The target was a stress-response A/B barrel domain-containing protein from Microbotryomycetes, possibly a single domain of it, with this sequence: MVVHHIVLFKLKPELTQEQRDTFLPICQEGLAKVPYGTSDAMGPPIYDAKAAGYEYGLYRQLKDIEEFQAYRACPEHMSLITGIVAERVAEMVSFQIEA

Its binding site lay mostly on helices, bordered by strands and a loop. The starting design was a 79-residue minibinder: SEEEEKLEKDAEEILEEGDLKAALSFAQYLINKAETEKDPSKKKFLENLIEEFKEKMKEKGLGGESDEEFEHIFKLAQA

Predicted complex (target, then binder):
Amino acid sequence: MVVHHIVLFKLKPELTQEQRDTFLPICQEGLAKVPYGTSDAMGPPIYDAKAAGYEYGLYRQLKDIEEFQAYRACPEHMSLITGIVAERVAEMVSFQIEA
Amino acid sequence: SEEEEKLEKDAEEILEEGDLKAALSFAQYLINKAETEKDPSKKKFLENLIEEFKEKMKEKGLGGESDEEFEHIFKLAQA
Repeated sequence: MVVHHIVLFKLKPELTQEQRDTFLPICQEGLAKVPYGTSDAMGPPIYDAKAAGYEYGLYRQLKDIEEFQAYRACPEHMSLITGIVAERVAEMVSFQIEA
Repeated sequence: SEEEEKLEKDAEEILEEGDLKAALSFAQYLINKAETEKDPSKKKFLENLIEEFKEKMKEKGLGGESDEEFEHIFKLAQA
């Protein structure tokens, strides 16, 4: 059963505008290197007032739980985590459904 | 068991190398195994190993200089 992987990000308040503006393209570049998952979407909320302070959302599909577990544990994912994510993210929510 | 001894040995080797990305990948691998483990005894072994591995990562300064910095990056790695 397909796993729909959703992550919401709040960036650190002390970032420069350039750091805020480049978060999306740098994350997209890193996600393209991850060999698990398809159907990527990433971007800011359409409606800030309803977004509870989250500044970016990420969506990715994995074939099943096994592929999702491979995605989370792979070195390419950890390169994102130890790089731009750790540098710029203050808070995040990770949420997965099977459908 | 042989599997459990191998996991403990693998954990020691990864900590010895001191590579943050490899350590986070291994921790997530253990978490993945624990999530799908149906045997309560094996699940508890994995949970204890995960906690021990986290504590040893902290002792080596992997993931930051404070407990707060470590817990932050460890949580992010589960994204």

A model's predicted structures, and its assessment of their interfaces, supplied every contact and outcome here; nothing was measured.

At the start, binder helix 2 lay along the target from Q69 to T82, while helix 4 and the tail reached target V85, A86, V89, A90 and M92. Each mutant was made from the best design so far, called the reference, and compared with it.

The first mutant combined A77L and Q78L in helix 4. All told, this variant was predicted to bind the target far more weakly. Leucine 77 still rested on target M78, but position 78 lost its backbone hydrogen bond to target R72, and binder L20 and K21 left target T82. A side-chain substitution does not remove backbone bonding groups here, so the lost bond suggested that the helix had shifted.

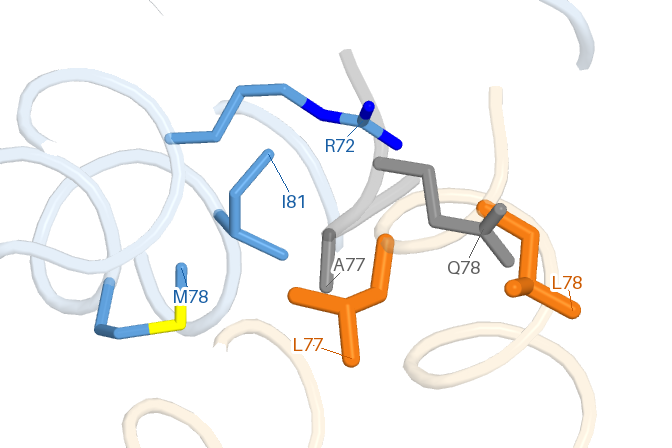
A77L and Q78L are shown with target R72, M78 and I81, with old side chains in gray, new ones in orange and target residues in blue. In every panel, a dashed line is a polar contact in that particular model; the text goes by what most predictions agree on, which may be fewer bonds.

I73L and L76N, within the binding region of helix 4, were predicted to disfavor binding. Binder I73 had rested against target T82 and A86, whereas leucine only grazed I81 and A86. Binder L76 had nestled among target V85, A86, V89 and M92, but asparagine kept only M92. A polar amide was probably a poor match for this hydrophobic patch.

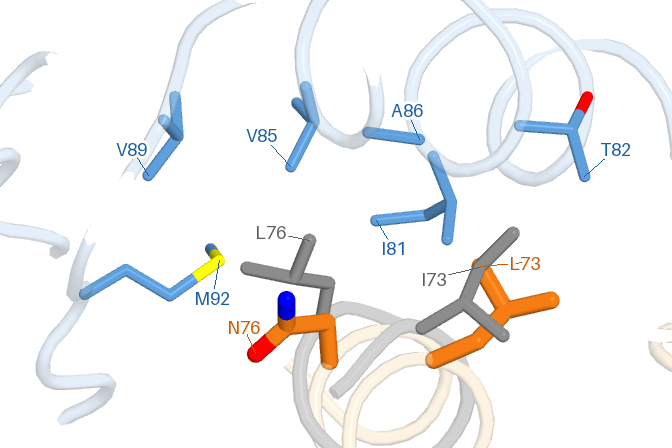
I73L and L76N are shown with target I81, T82, V85, A86, V89 and M92.

For the L76M and Q78W mutant, the computed affinity declined sharply. Methionine retained most of leucine's hydrophobic partners, losing target A86. Tryptophan only brushed target R72, and the backbone hydrogen bond there disappeared. The bulky ring may have unsettled the end of the helix, although the two effects could not be separated.

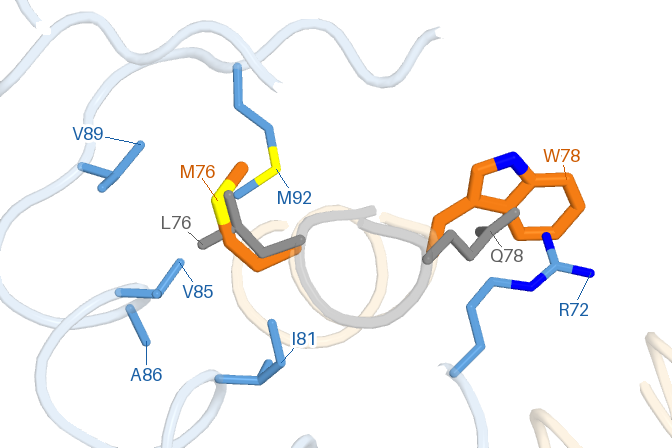
L76M and Q78W appear beside target R72, V85, A86, V89 and M92.

Carrying K21I and A77L, the binder was predicted to be about as strong as the reference. In helix 2, isoleucine 21 kept target M78 and exchanged the polar S79 and T82 for P75, a reasonable partner for a hydrocarbon side chain. Position 77 stayed on target M78. With no net gain, neither substitution was kept.

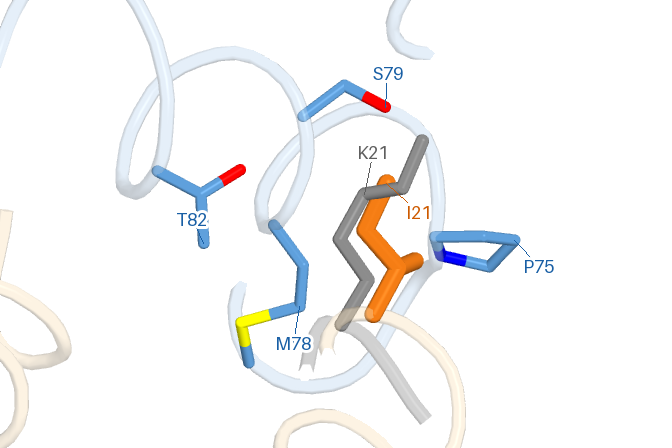
K21I is shown with target P75, M78, S79 and T82.

Following Q28R and T36H in helix 2, the binder was expected to bind far more weakly. Binder Q28 had lain against target R72, A73 and M78, while T36 had skimmed target Q69. The mutant could not be placed reliably, so its contacts were unknown. Repulsion between the new arginine and target R72 was one plausible cause.

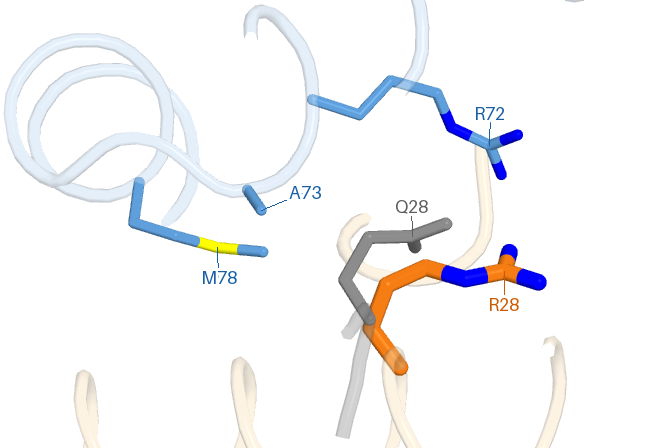
Q28R appears with target R72, A73 and M78.

When the binder took on L20K and I73W, its predicted engagement with the target was severely impaired. Both original residues had touched target T82, one from helix 2 and the other from helix 4. No dependable binding arrangement emerged. Introducing a charge and a large ring where two aliphatic side chains met the target may have disrupted the fit.

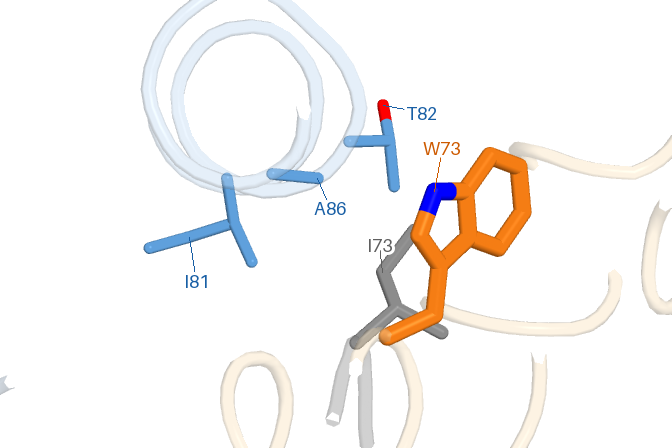
I73W is shown beside target I81, T82 and A86.

Another mutant paired S25R with I73F. All told, it bound much more weakly in the prediction. Arginine kept serine's hydrogen bond to the backbone of target A73 and added contact with P75 and M78, while phenylalanine retained target T82 and A86. Elsewhere, binder E35 lost its salt bridge to target R72, and binder K21 and L76 each lost some packing. These losses may have outweighed the local gains.

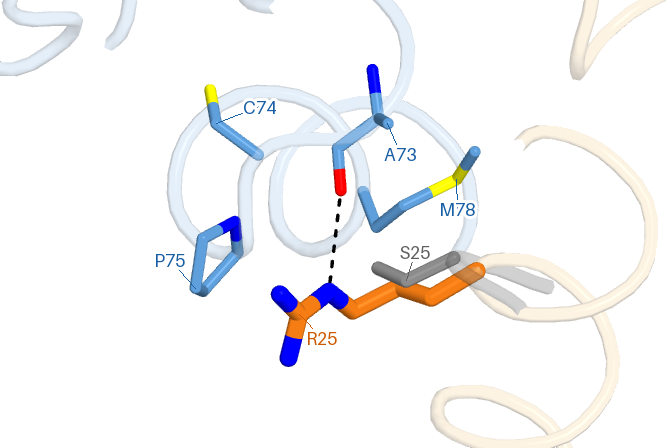
S25R is drawn with target A73, C74, P75 and M78.

Q28V and Q78E had a roughly neutral influence on modelled binding. Valine met the same target residues as glutamine, R72, A73 and M78, suggesting that position 28 did not need an amide. Glutamate 78 preserved the backbone hydrogen bond to target R72, whose charge it complemented. The reference stayed unchanged.

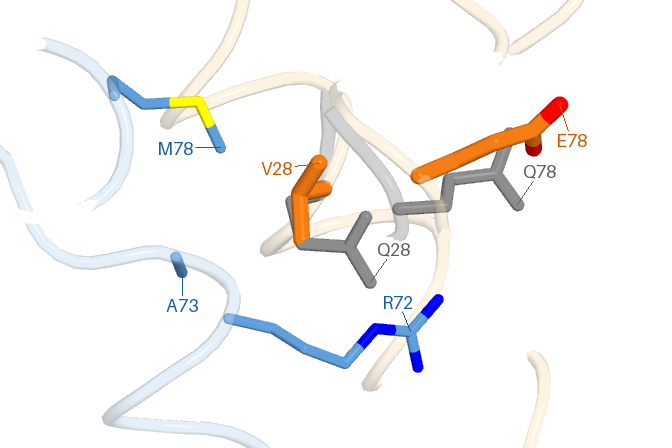
Q28V and Q78E are shown with target R72, A73 and M78.

For the S25Y and A79D mutant, the predicted affinity fell steeply. Binder S25 had bonded to the backbone of target A73, and the terminal A79 had touched target M92 while bonding to H5. The new complex was too uncertain to interpret. Either a large ring at position 25 or an extra charge near the target's methionine could have been responsible.

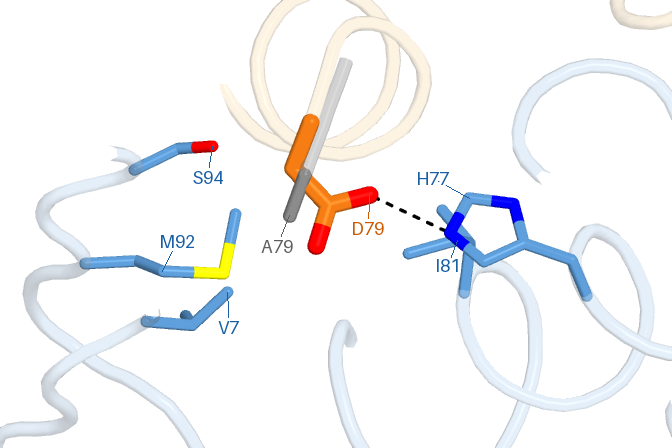
A79D appears with target V7, H77, I81, M92 and S94.

Carrying S25Q and Q28R, the binder was modelled as weaker than the reference. Glutamine 25 kept the bond to target A73 and reached P75 and M78. Arginine 28 retained its predecessor's partners but put a positive charge close to target R72, which lost its salt bridge with binder E35. This supported the idea of repulsion raised by the earlier Q28R mutant.

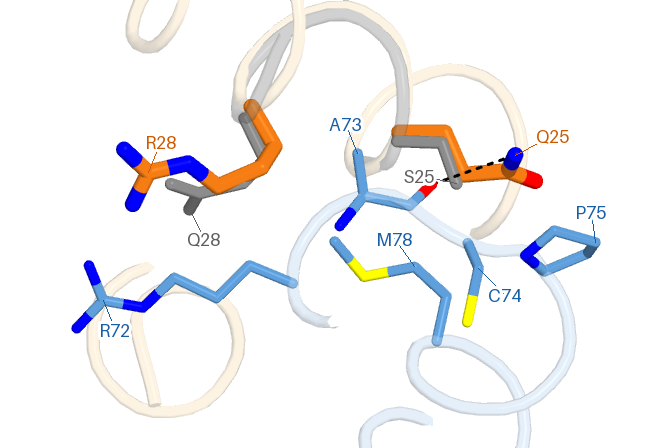
S25Q and Q28R are drawn beside target R72, A73, P75 and M78.

Following D39S and A77L, the binder was predicted to bind more weakly. Loop position 39 made no lasting target contact in either form. Leucine 77 stayed on target M78 and gained a backbone hydrogen bond to R72, but binder L20 and K21 lost target T82, and K21 also lost target M78. The larger side chain may have crowded helix 2, though an indirect effect of D39S remained possible.

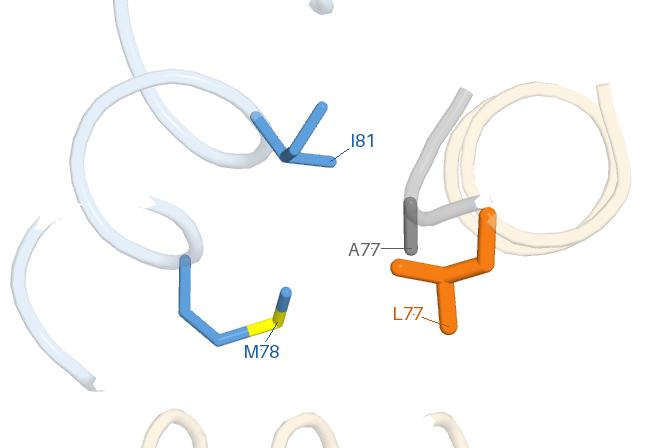
A77L is shown with target M78 and I81.

When the binder took on N32D and L76N, its computed engagement was greatly impaired. In helix 2, aspartate 32 gave up asparagine's hydrogen bonds with target Q69. It formed a salt bridge with target R72, but binder E35 lost its own, so the pairing had merely changed hands. Asparagine 76 touched only target V85, again suggesting that the hydrophobic patch needed a nonpolar partner.

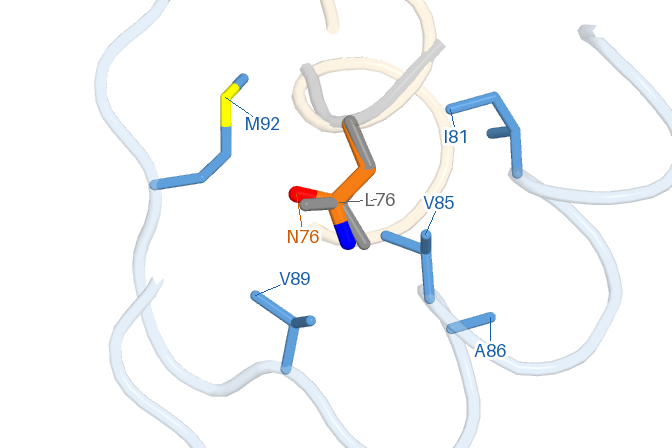
L76N appears among target I81, V85, A86, V89 and M92.

A23V was next combined with A79S. All told, this variant was expected to bind much as the reference did, and it was not kept. Position 23 in helix 2 had no stable target contact before or after. Serine 79, nearly as small as alanine, stayed against target M92 while its backbone hydrogen bond moved from target H5 to H77.

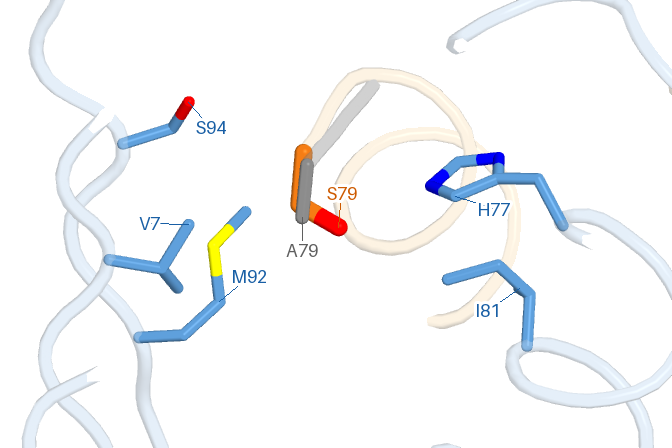
A79S is drawn with target V7, H77, I81, M92 and S94.

A77I and Q78R, at the end of helix 4, disfavored binding in the model. Isoleucine only grazed target M78, where alanine had sat firmly, and arginine lost the backbone bond to target R72. Binder L20 and K21 again left target T82. Branching close to the backbone and an added positive charge were both plausible liabilities.

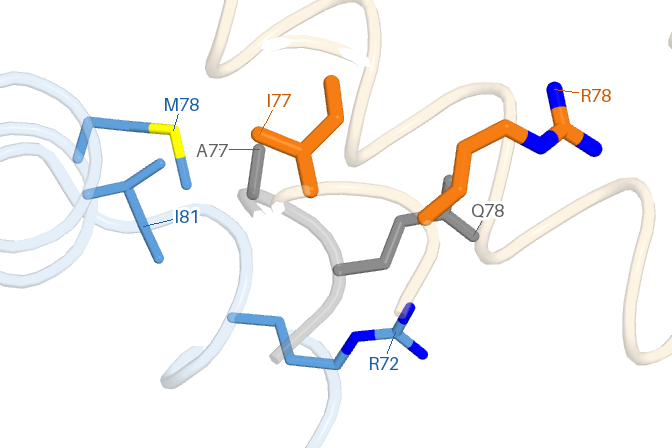
A77I and Q78R are shown with target R72, M78 and I81.

For the Q28M and Y29Q mutant, the predicted affinity improved. In helix 2, methionine 28 lay against target R72 and A73 but no longer M78, while position 29 only skimmed target A73, as before. Binder L76 gained target I81. A flexible, uncharged methionine may have suited the hydrocarbon stem of the target's arginine, but the contacts did not clearly explain the gain. Both substitutions passed into the new reference.

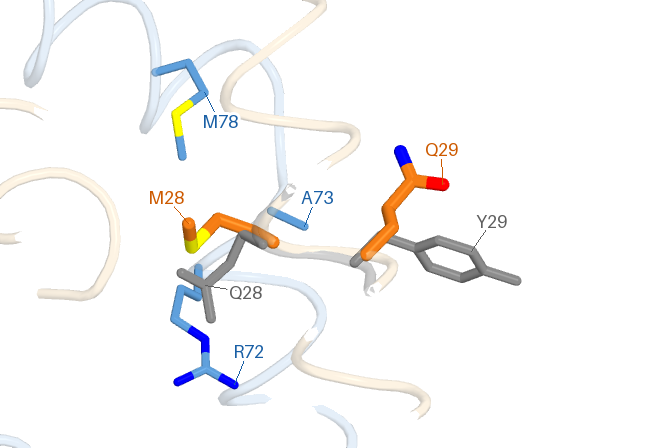
Q28M and Y29Q appear with target R72, A73 and M78.

Carrying K21G and N32Q, the binder was predicted to be far weaker than this new reference. Glycine, which has no side chain and tends to destabilize helices, lost most of lysine's contact with target M78 and T82. Glutamine 32 still touched target Q69 but lacked asparagine's hydrogen bonds to Q69 and R72, and binder E35 lost both partners too. The longer amide may have overshot this polar network.

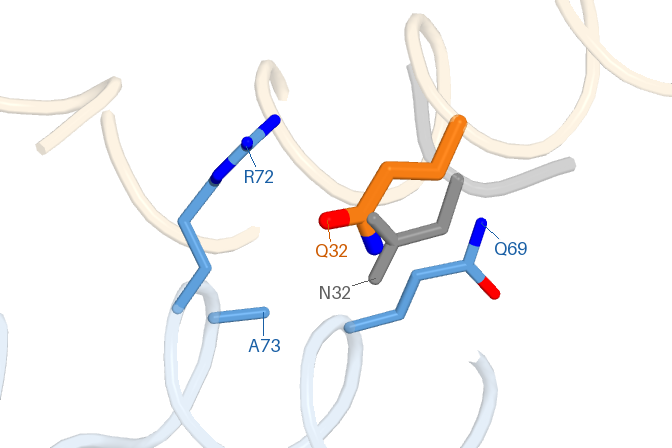
N32Q is shown beside target Q69, R72 and A73.

Following K21L and H72V, the binder bound much more weakly in the model. Leucine 21 kept target M78 and T82 and added S79. In helix 4, histidine 72 had bonded to the backbone of target V89 and leaned on A90. Valine, whose side chain cannot form hydrogen bonds, did neither, and binder I73 also lost target T82 and A86. The damage therefore seemed to lie mainly in helix 4.

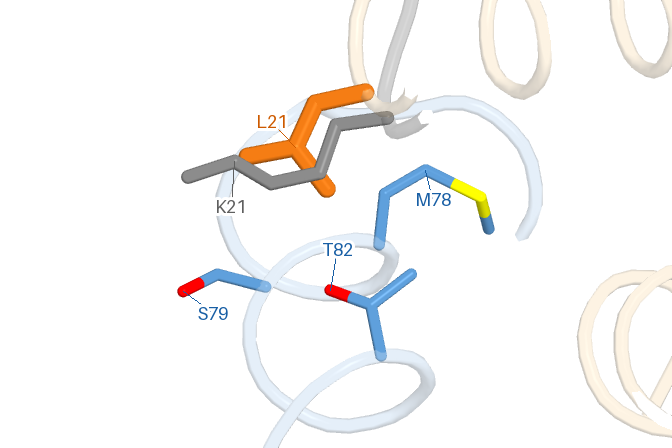
K21L is drawn with target M78, S79 and T82.

When the binder took on K21V and S25I, its predicted engagement was enhanced. Valine retained target M78 and T82 without lysine's charge. Isoleucine traded serine's hydrogen bond to target A73 for packing against P75 and M78, and binder K75 gained a bond to the backbone of target M92. Arginine and glutamine at position 25 had reached the same surface in poorer mutants, so its nonpolar character probably mattered, although their companion substitutions differed. The pair joined Q28M and Y29Q in the reference.

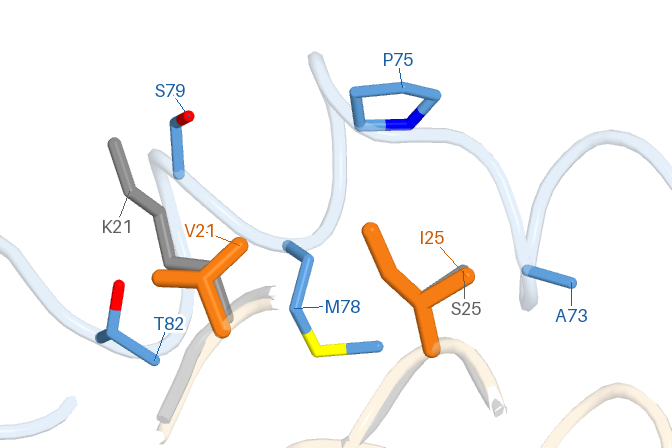
K21V and S25I appear with target A73, P75, M78, S79 and T82.

E35D was then paired with H72D. All told, this variant was predicted to bind far more weakly. The shorter aspartate 35 kept the salt bridge with target R72 but lost the hydrogen bond to Q69. Aspartate 72 lost histidine's hold on target V89 and A90, and binder K75 let go of target M92. As with valine, replacing the histidine appeared to loosen neighboring parts of helix 4.

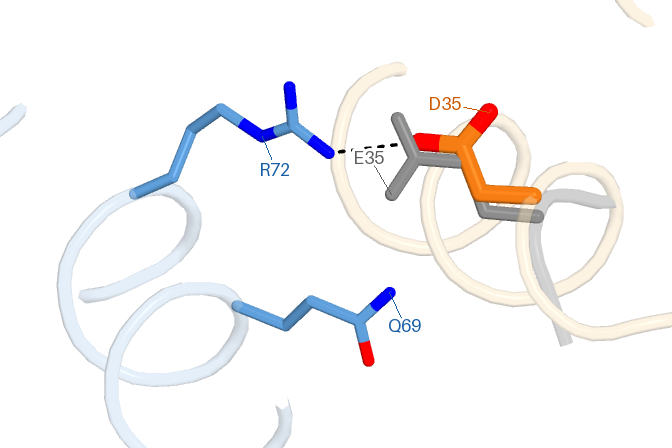
E35D is shown with target Q69 and R72.

The best design overall carried K21V, S25I, Q28M and Y29Q, and was predicted to bind far better than the start, with a confidently modelled interface. Its sequence was: SEEEEKLEKDAEEILEEGDLVAALIFAMQLINKAETEKDPSKKKFLENLIEEFKEKMKEKGLGGESDEEFEHIFKLAQA

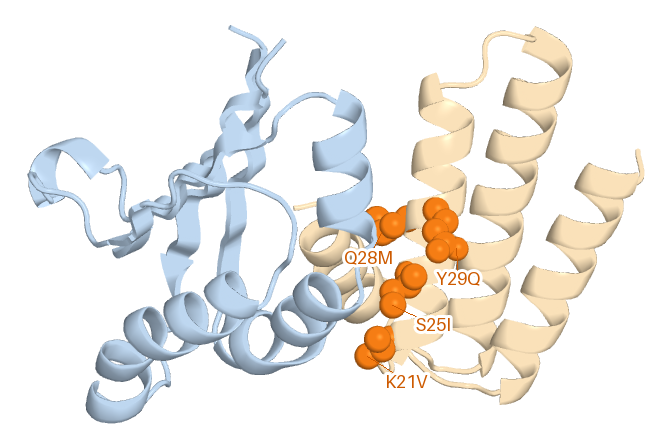
The whole final complex is shown with the target in pale blue, the binder in pale orange and the side chains that differ from the start as orange spheres.

Because substitutions came in pairs, preferences at single positions remained inferences. The predictions favored nonpolar cover over target P75, M78 and T82, supplied by binder L20, V21, L24 and I25, with an uncharged residue such as methionine at position 28. Next to it, they favored binder N32 and E35, polar side chains of suitable length to bond with target Q69 and R72. On helix 4, they favored histidine at 72 for the backbone of target V89, isoleucine at 73 for target T82 and A86, and leucine at 76 for target V85, A86 and M92. Small residues were the safest choice at binder positions 77 and 79.

The predictions argued against arginine near target R72, a polar residue at binder position 76, replacement of binder H72, and large aromatic rings at binder positions 25, 73 and 78. They favored designs that matched the nonpolar surface while keeping hold of target Q69, R72 and V89.